# Tuning a minibinder against a SnoaL-like protein

The target is a SnoaL-like domain-containing protein, and the sequence here may be just one domain of it. The site combines a helical surface with neighbouring strands and loops, mixing hydrophobic and charged side chains.

Target sequence: MTMIEEIAASQELKQLVDTYANESDKNNQDYYVNIFTEDCRVRVYFNGELGMDLKNVHDLIAAYKGFGAAKAAFHMNGQQTVAFEDETHATGTCYALAHLVNEKDGADMLTTHAVRYEDRYVRTAAGWRIAAREQYFMFSDTHALGK

Starting minibinder, 94 residues: SGVVSVFLAGIKDPKEKEKAAEVLKEMYRAVKEKFPDAEITLSHVYMNGRFLLMLTIEGVSEEEMKEIMKILEKIMEENPEVAKFARFVALRDN

This is the structural model for those sequences.
Amino acid sequence: MTMIEEIAASQELKQLVDTYANESDKNNQDYYVNIFTEDCRVRVYFNGELGMDLKNVHDLIAAYKGFGAAKAAFHMNGQQTVAFEDETHATGTCYALAHLVNEKDGADMLTTHAVRYEDRYVRTAAGWRIAAREQYFMFSDTHALGK
Amino acid sequence: SGVVSVFLAGIKDPKEKEKAAEVLKEMYRAVKEKFPDAEITLSHVYMNGRFLLMLTIEGVSEEEMKEIMKILEKIMEENPEVAKFARFVALRDN
Repeated sequence: MTMIEEIAASQELKQLVDTYANESDKNNQDYYVNIFTEDCRVRVYFNGELGMDLKNVHDLIAAYKGFGAAKAAFHMNGQQTVAFEDETHATGTCYALAHLVNEKDGADMLTTHAVRYEDRYVRTAAGWRIAAREQYFMFSDTHALGK
Repeated sequence: SGVVSVFLAGIKDPKEKEKAAEVLKEMYRAVKEKFPDAEITLSHVYMNGRFLLMLTIEGVSEEEMKEIMKILEKIMEENPEVAKFARFVALRDN
């Protein structure tokens, strides 16, 4: 790839992962068909242990809808690093903070998740997509909102 | 080949979660008995005050998927108290 092509693709890949965060905050999991490949593989780890192993985008949508809508959701993506294998294949690491508010016994509870994504990207005719993702919930903290 | 998944989602009550888990284990046994080469994964997550339980079956032909769907639907019909949580996903291609 030329330097200009890598810069353009890197910007598209940042847009891709940021769009995932934006649509997640909207509870728009049906949009994931535009972010992931049909046959994507998503593995989700909690404290280093595999908790979910989702074998396609439709399973991913169903699982994430199954968590239910948070009362409030805020995903903020941080640094992303990308390595290109060729013109249509790349890997990346992306960090995120997720803040979710849910009600429990009449009180709003804030959960903060520290998240790392280890991604594999492929360029399709429709643009770049996530073909594989390892999502690590590195640690979490839950307490009453405002306390 | 294809993938068949059952999701039991949005469960807040631990007693209902235990019943849902029993139903997925029954599905696991019934499918594994008829299709011993199928790869079957059971998992569960508690997050946002809700349980999500999953059973995923892969490594099966389209004909096997049809039989598997009938088995899963029959077990769900026999357990209507769990059916309100159920979502089925089938993806057939390669």

All structures and binding outcomes here are computed predictions, and none has been checked by experiment.

The binder meets the site with four strands. Its Val45 and Met47 lie against target Phe46 and Phe67, its Phe7 rests on a target helix, and its Glu58 forms a salt bridge with target Lys55. Each mutant is made from, and compared with, the best design so far, called the template.

## M47S+L52I+L91R

What happens when binder strands 2, 3 and 4 each take a substitution?

Prediction: M47S+L52I+L91R is a poorer predicted binder, and the template stays. In the template, Met47 touches target Phe46, Phe67, His113 and Phe137, Leu52 touches target Ala63, and Leu91 meets target Asn56 and His58. The mutant cannot be placed reliably, so its contacts are unknown. A small, polar serine probably suits the aromatic cluster badly, but any of the substitutions could be responsible.

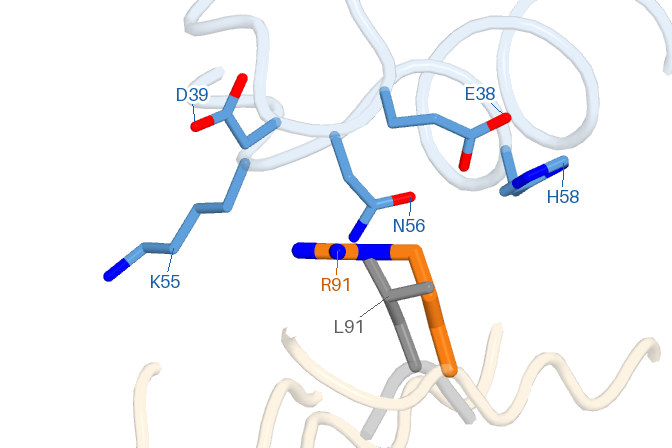
L91R near target Asn56 and His58, with the old side chain gray, the new one orange and target residues blue. Only one of the repeated predictions is pictured each time, with dashes for its possible hydrogen bonds; the text goes by what most predictions agree on, which may be fewer bonds.

## V3T+M54E

How does the binder fare with threonine on strand 1 and glutamate on strand 3?

Prediction: V3T+M54E gives a much poorer predicted binder and is dropped. Binder Val3 only grazes target Lys55, Asn56 and Asp59, while binder Met54 lies against target Met52. No dependable arrangement emerges for the mutant. Glutamate may put an unwelcome negative charge near target Asp53 and Asp59, although its effect cannot be separated from that of V3T.

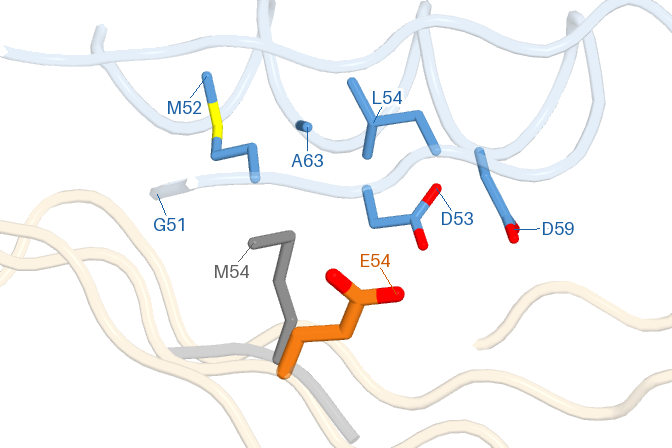
M54E beside target Met52, Asp53, Leu54 and Asp59.

## S43F

What does an aromatic ring do in place of a serine on strand 2?

Prediction: With S43F, predicted binding is about the same, so the template stands. Binder Ser43 hardly reaches target Gly51, whereas phenylalanine settles against Gly51 and Asp53. Glycine and aspartate offer a ring little hydrophobic surface, which may be why the extra contact brings no clear gain.

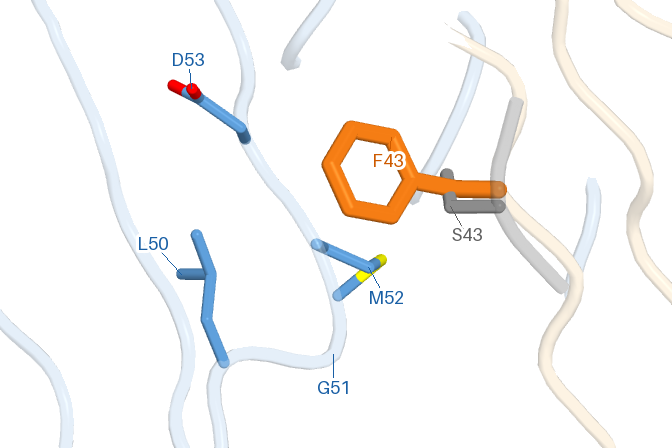
S43F alongside target Leu50, Gly51, Met52 and Asp53.

## L91Y

Suppose tyrosine replaces the leucine on strand 4: what follows?

Prediction: L91Y is a much better predicted binder and becomes the template. Tyrosine keeps leucine's contacts with target Asn56 and His58 and extends to the target loop residues Glu38 and Asp39. The broad ring plausibly covers this polar patch more fully. Elsewhere, binder Arg87 gains contact with target Ala62, but also approaches the like charge of target Lys65.

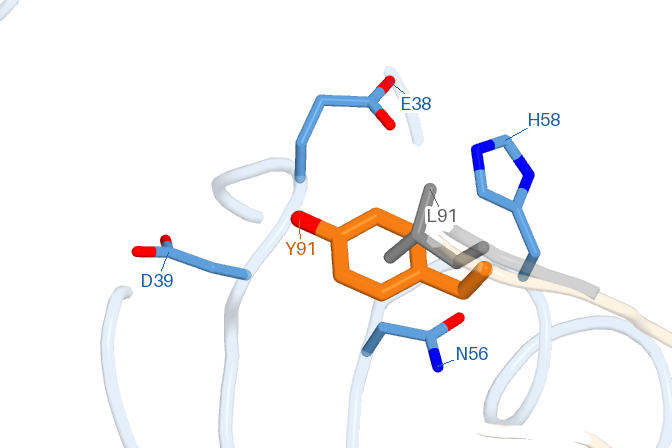
L91Y with target Glu38, Asp39, Asn56 and His58.

## S5T+M76A

What comes of adding a methyl group on strand 1 while trimming a side chain in helix 2?

Prediction: S5T+M76A makes a better predicted binder, and both substitutions are carried forward. Binder Thr5 retains serine's hydrogen bond to target Asp59 and now also nestles against that residue. Position 76 has no lasting target contact as methionine or alanine. Binder Arg87 loses both its contact with target Ala62 and its closeness to Lys65. Threonine's snugger fit is a reasonable explanation, but neither substitution is tested alone.

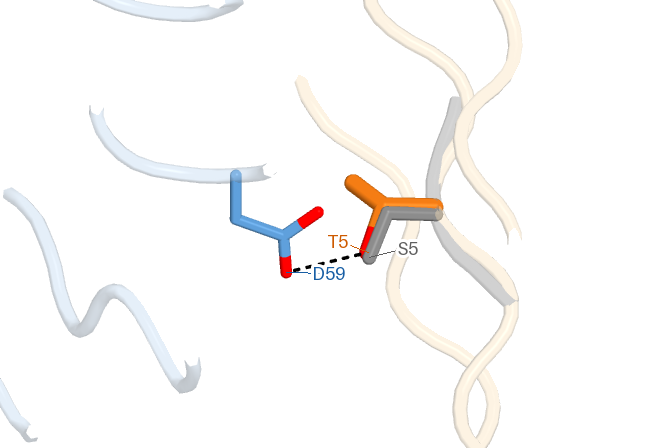
S5T next to target Asp59.

## H44P

What is the effect of exchanging a strand 2 histidine for proline?

Prediction: A much poorer predicted binder results from H44P, and it is discarded. Binder His44 only brushes target Gly51, and proline makes no persistent contact. Neighbouring binder Val45 loses its contact with Gly51, while binder Val3 gains one with target Lys55. Proline lacks a backbone amide hydrogen and restricts backbone angles, so it probably distorts a strand that presents important side chains.

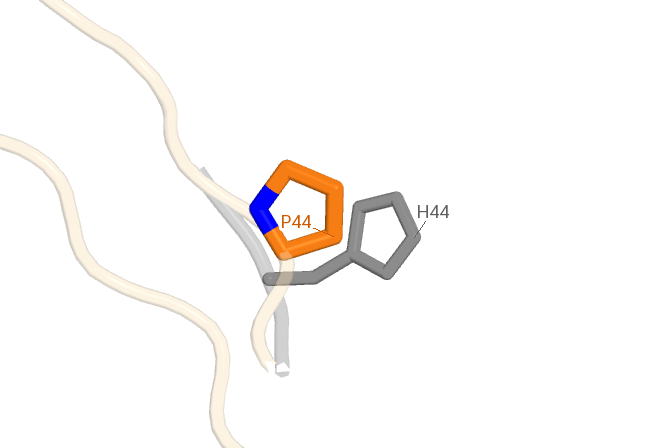
H44P, with no target residue near enough to draw.

## S61T

How does a serine-to-threonine swap play out in a binder loop?

Prediction: S61T is a comparable predicted binder and is not kept. Neither residue at position 61 steadily touches the target, so the added methyl presumably has nothing there to work with. Binder Arg87 regains contact with target Ala62, to no evident benefit.

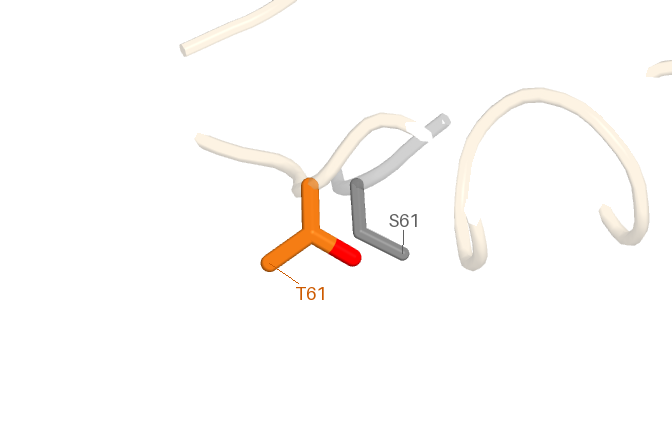
S61T, with no target residue within drawing range.

## R50K

Does it matter which positive side chain sits at position 50 on strand 3?

Prediction: R50K leaves predicted binding essentially unchanged, and arginine stays. Both side chains lie against target Phe67, and both residues hydrogen-bond to its backbone. Lysine lacks arginine's hydrogen bond to target Asn102, which suggests that this bond contributes little.

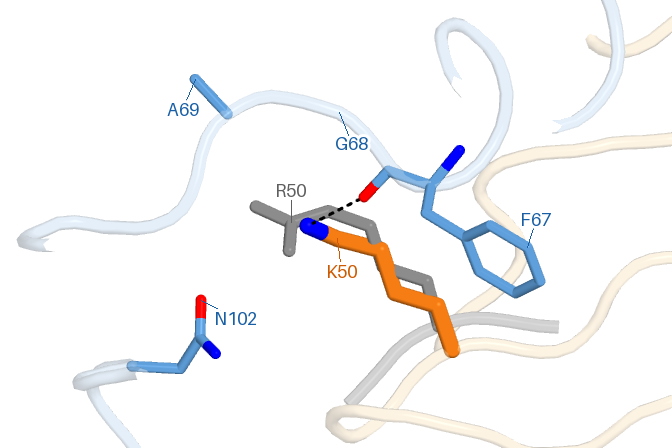
R50K near target Phe67, Gly68, Ala69 and Asn102.

## G49F

What if the glycine on strand 3 becomes phenylalanine?

Prediction: G49F yields a better predicted binder, which takes over as template. Binder Gly49 has no regular contact with the target, but Phe49 reaches target Asn102, Lys104 and Met109. The methionine and the hydrocarbon stretch of the lysine probably give the ring a suitable surface. The gain comes even though binder Arg87 again nears the positive charge of target Lys65.

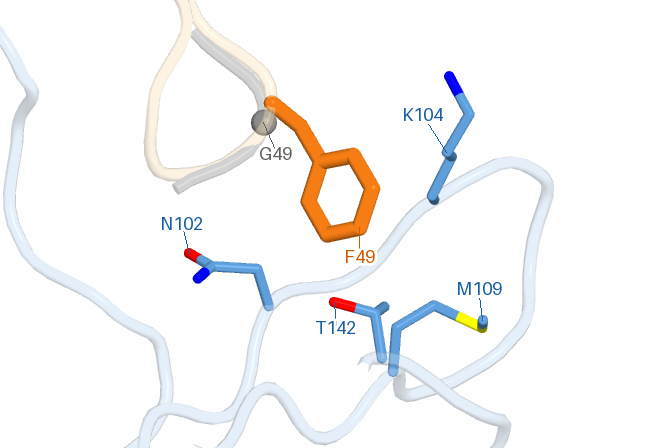
G49F with target Asn102, Lys104, Met109 and Thr142.

## L24I+M54Q+T56S

What do isoleucine in helix 1 and glutamine and serine on strand 3 do together?

Prediction: L24I+M54Q+T56S is a better predicted binder, and all three enter the template. Binder position 54 trades methionine's contact with target Leu54 for a hydrogen bond from glutamine to the backbone of target Asp53. Binder Ser56 touches target Lys55 as threonine did, and position 24 stays off the interface.

Elsewhere, binder Val3 meets target Lys55, binder Thr41 hydrogen-bonds to it, binder Phe7 reaches target Leu54, and binder Arg87 is no longer close to target Lys65. Unlike the earlier glutamate, glutamine is neutral and can donate a hydrogen bond, which may suit this strand. The credit nevertheless belongs to the whole set.

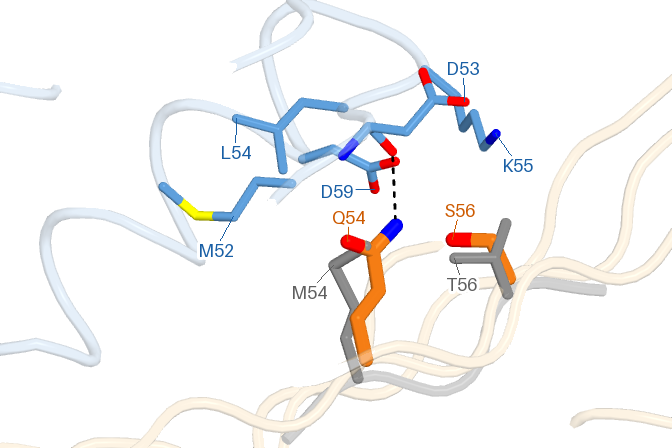
M54Q+T56S beside target Met52, Asp53, Leu54 and Lys55.

## V3L+M47I

How do two exchanges among hydrophobic residues, on strands 1 and 2, turn out?

Prediction: V3L+M47I is neither a better nor a poorer predicted binder, so the template holds. Binder Leu3 keeps valine's contact with target Lys55. Binder Ile47 keeps methionine's contacts with target Phe46, Phe67 and Phe137 and adds His113, so this cluster seems to accept either shape. Binder Leu52 and Arg87 gain contact with target Met52 and Ala62 respectively, while binder Thr41 and Ser56 let go of Lys55. These changes may cancel.

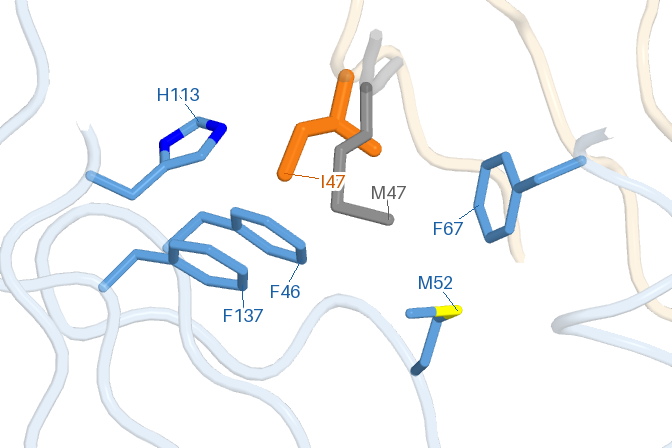
M47I among target Phe46, Met52, Phe67, His113 and Phe137.

## R50K beside Phe49

What does lysine at position 50 do now that its binder neighbour is phenylalanine?

Prediction: R50K again gives a similar predicted binder and is set aside. Binder Arg50 now hydrogen-bonds to target Asn102 and to the backbones of Phe67 and Ala69. Lysine preserves only the bond and contact with Phe67, so the other bonds appear dispensable.

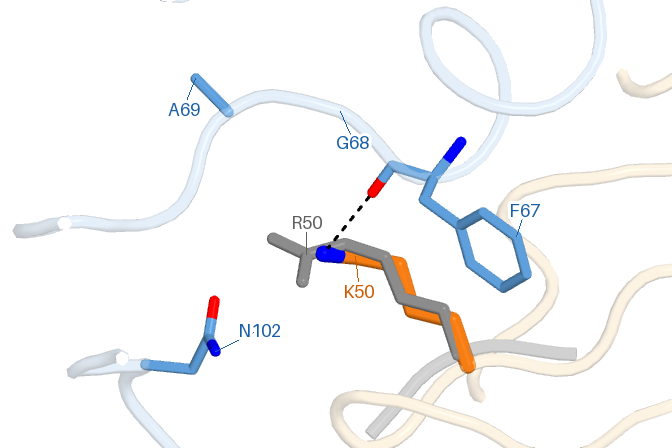
R50K with target Phe67, Gly68, Ala69 and Asn102.

## E58D+Y91F+D93E

What happens when two acidic side chains change length and the strand 4 tyrosine becomes phenylalanine?

Prediction: E58D+Y91F+D93E comes out about level in predicted binding, and the template is retained. On strand 3, binder Asp58 maintains glutamate's salt bridge with target Lys55. Binder Phe91 touches target Glu38, Asp39, Asn56 and His58 just as tyrosine does, suggesting that the ring matters more than the hydroxyl. In a binder loop, Glu93 escapes Asp93's closeness to the like-charged target Asp39, without a net gain.

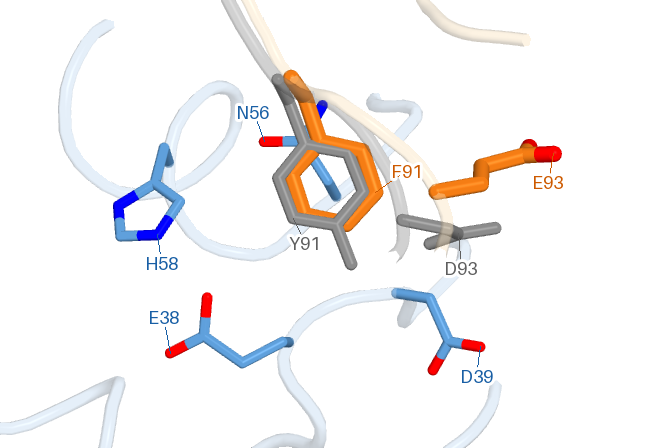
Y91F+D93E near target Glu38, Asp39, Asn56 and His58.

## L52V

What follows from shortening the leucine at position 52 on strand 3?

Prediction: L52V is a roughly equivalent predicted binder and is not adopted. Binder Leu52 touches target Ala63 and Phe67, whereas valine touches Gly66 and Phe67. Binder Asn48 gains hydrogen bonds to target Asn102 and the backbones of Phe67 and Gly68, while binder Arg87 loses contact with target Lys65 and Gly66. The interface seems to redistribute its contacts around the smaller residue.

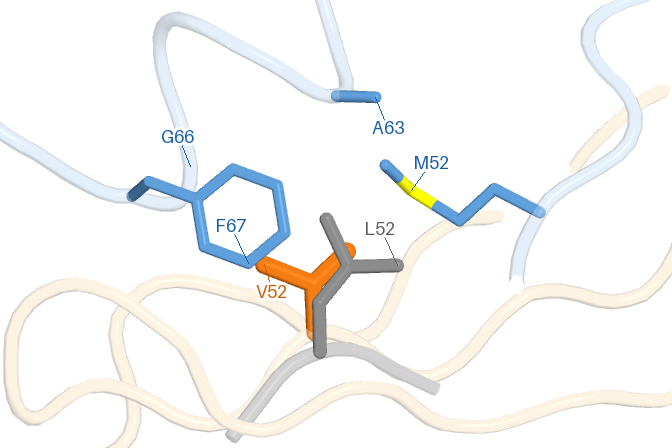
L52V with target Met52, Ala63, Gly66 and Phe67.

## A9H+G10V+V45S

How do two larger residues on strand 1 combine with a serine on strand 2?

Prediction: A9H+G10V+V45S produces a poorer predicted binder, leaving the template in place. Binder His9 keeps alanine's contact with target Gly66, adds Ala63 and Phe67, and hydrogen-bonds to the Ala63 backbone. Binder Val10, however, loses the backbone-to-backbone hydrogen bond that glycine makes with Gly66. Binder Ser45 touches target Phe46 and Gly51 but gives up valine's contacts with Met52 and Phe67.

Binder Met47 and Leu52 pick up target Tyr64 and Met52 respectively, while hydrogen bonds disappear between binder Thr41 and target Lys55, and between binder Arg50 and target Ala69 and Asn102. The lost backbone bond at position 10 and hydrophobic cover at 45 may outweigh the additions, though no single substitution can be blamed.

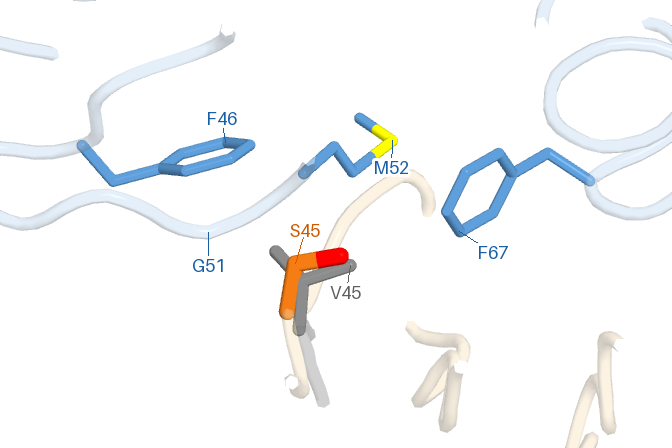
V45S among target Phe46, Gly51, Met52 and Phe67.

## V3L

What does leucine at position 3 on strand 1 do by itself?

Prediction: V3L makes little difference to predicted binding, and valine stays. Either residue touches target Lys55. Binder Thr41 and Ser56 again lose their interactions with that lysine, so V3L alone is enough to cause this rearrangement, apparently at little cost.

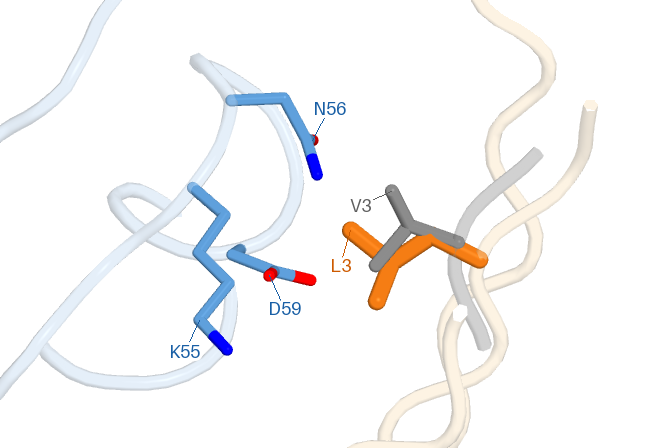
V3L near target Lys55, Asn56 and Asp59.

## S5T+L24I+G49F+M54Q+T56S+M76A+L91Y

The best design overall carries these seven substitutions and is a much better predicted binder than the start, with a confidently modelled interface.

Final sequence: SGVVTVFLAGIKDPKEKEKAAEVIKEMYRAVKEKFPDAEITLSHVYMNFRFLLQLSIEGVSEEEMKEIMKILEKIAEENPEVAKFARFVAYRDN

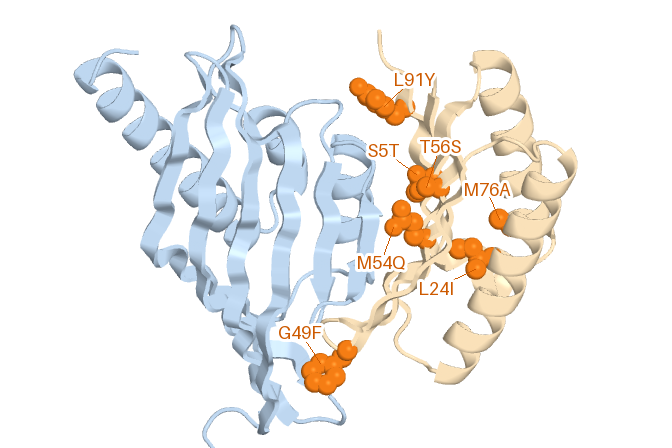
The whole final complex, with the target pale blue, the binder pale orange and side chains that differ from the start as orange spheres.

## What does this target want from a binder?

The predictions favor a hydrophobic centre: binder Val45, methionine or isoleucine at 47, and leucine or valine at 52, gathered around target Phe67 and its neighbours, with binder Phe7 on the adjacent helix. The clearest individual gains come from aromatic rings at binder position 91, spanning target Glu38, Asp39, Asn56 and His58, and at binder position 49, against target Asn102, Lys104 and Met109.

Around these, the favored design pairs binder Thr5 with target Asp59 and binder Gln54 with the backbone of target Asp53, though both arrive alongside other substitutions. Either acidic residue at binder position 58 serves target Lys55, and either arginine or lysine at 50 reaches the backbone of target Phe67.

The predictions argue against proline at binder position 44. Less certainly, because the evidence comes from combined substitutions, they disfavor serine at 45 or 47, glutamate at 54 and valine in place of Gly10. Extra contacts alone do not ensure a better predicted binder, as the ring at position 43 shows.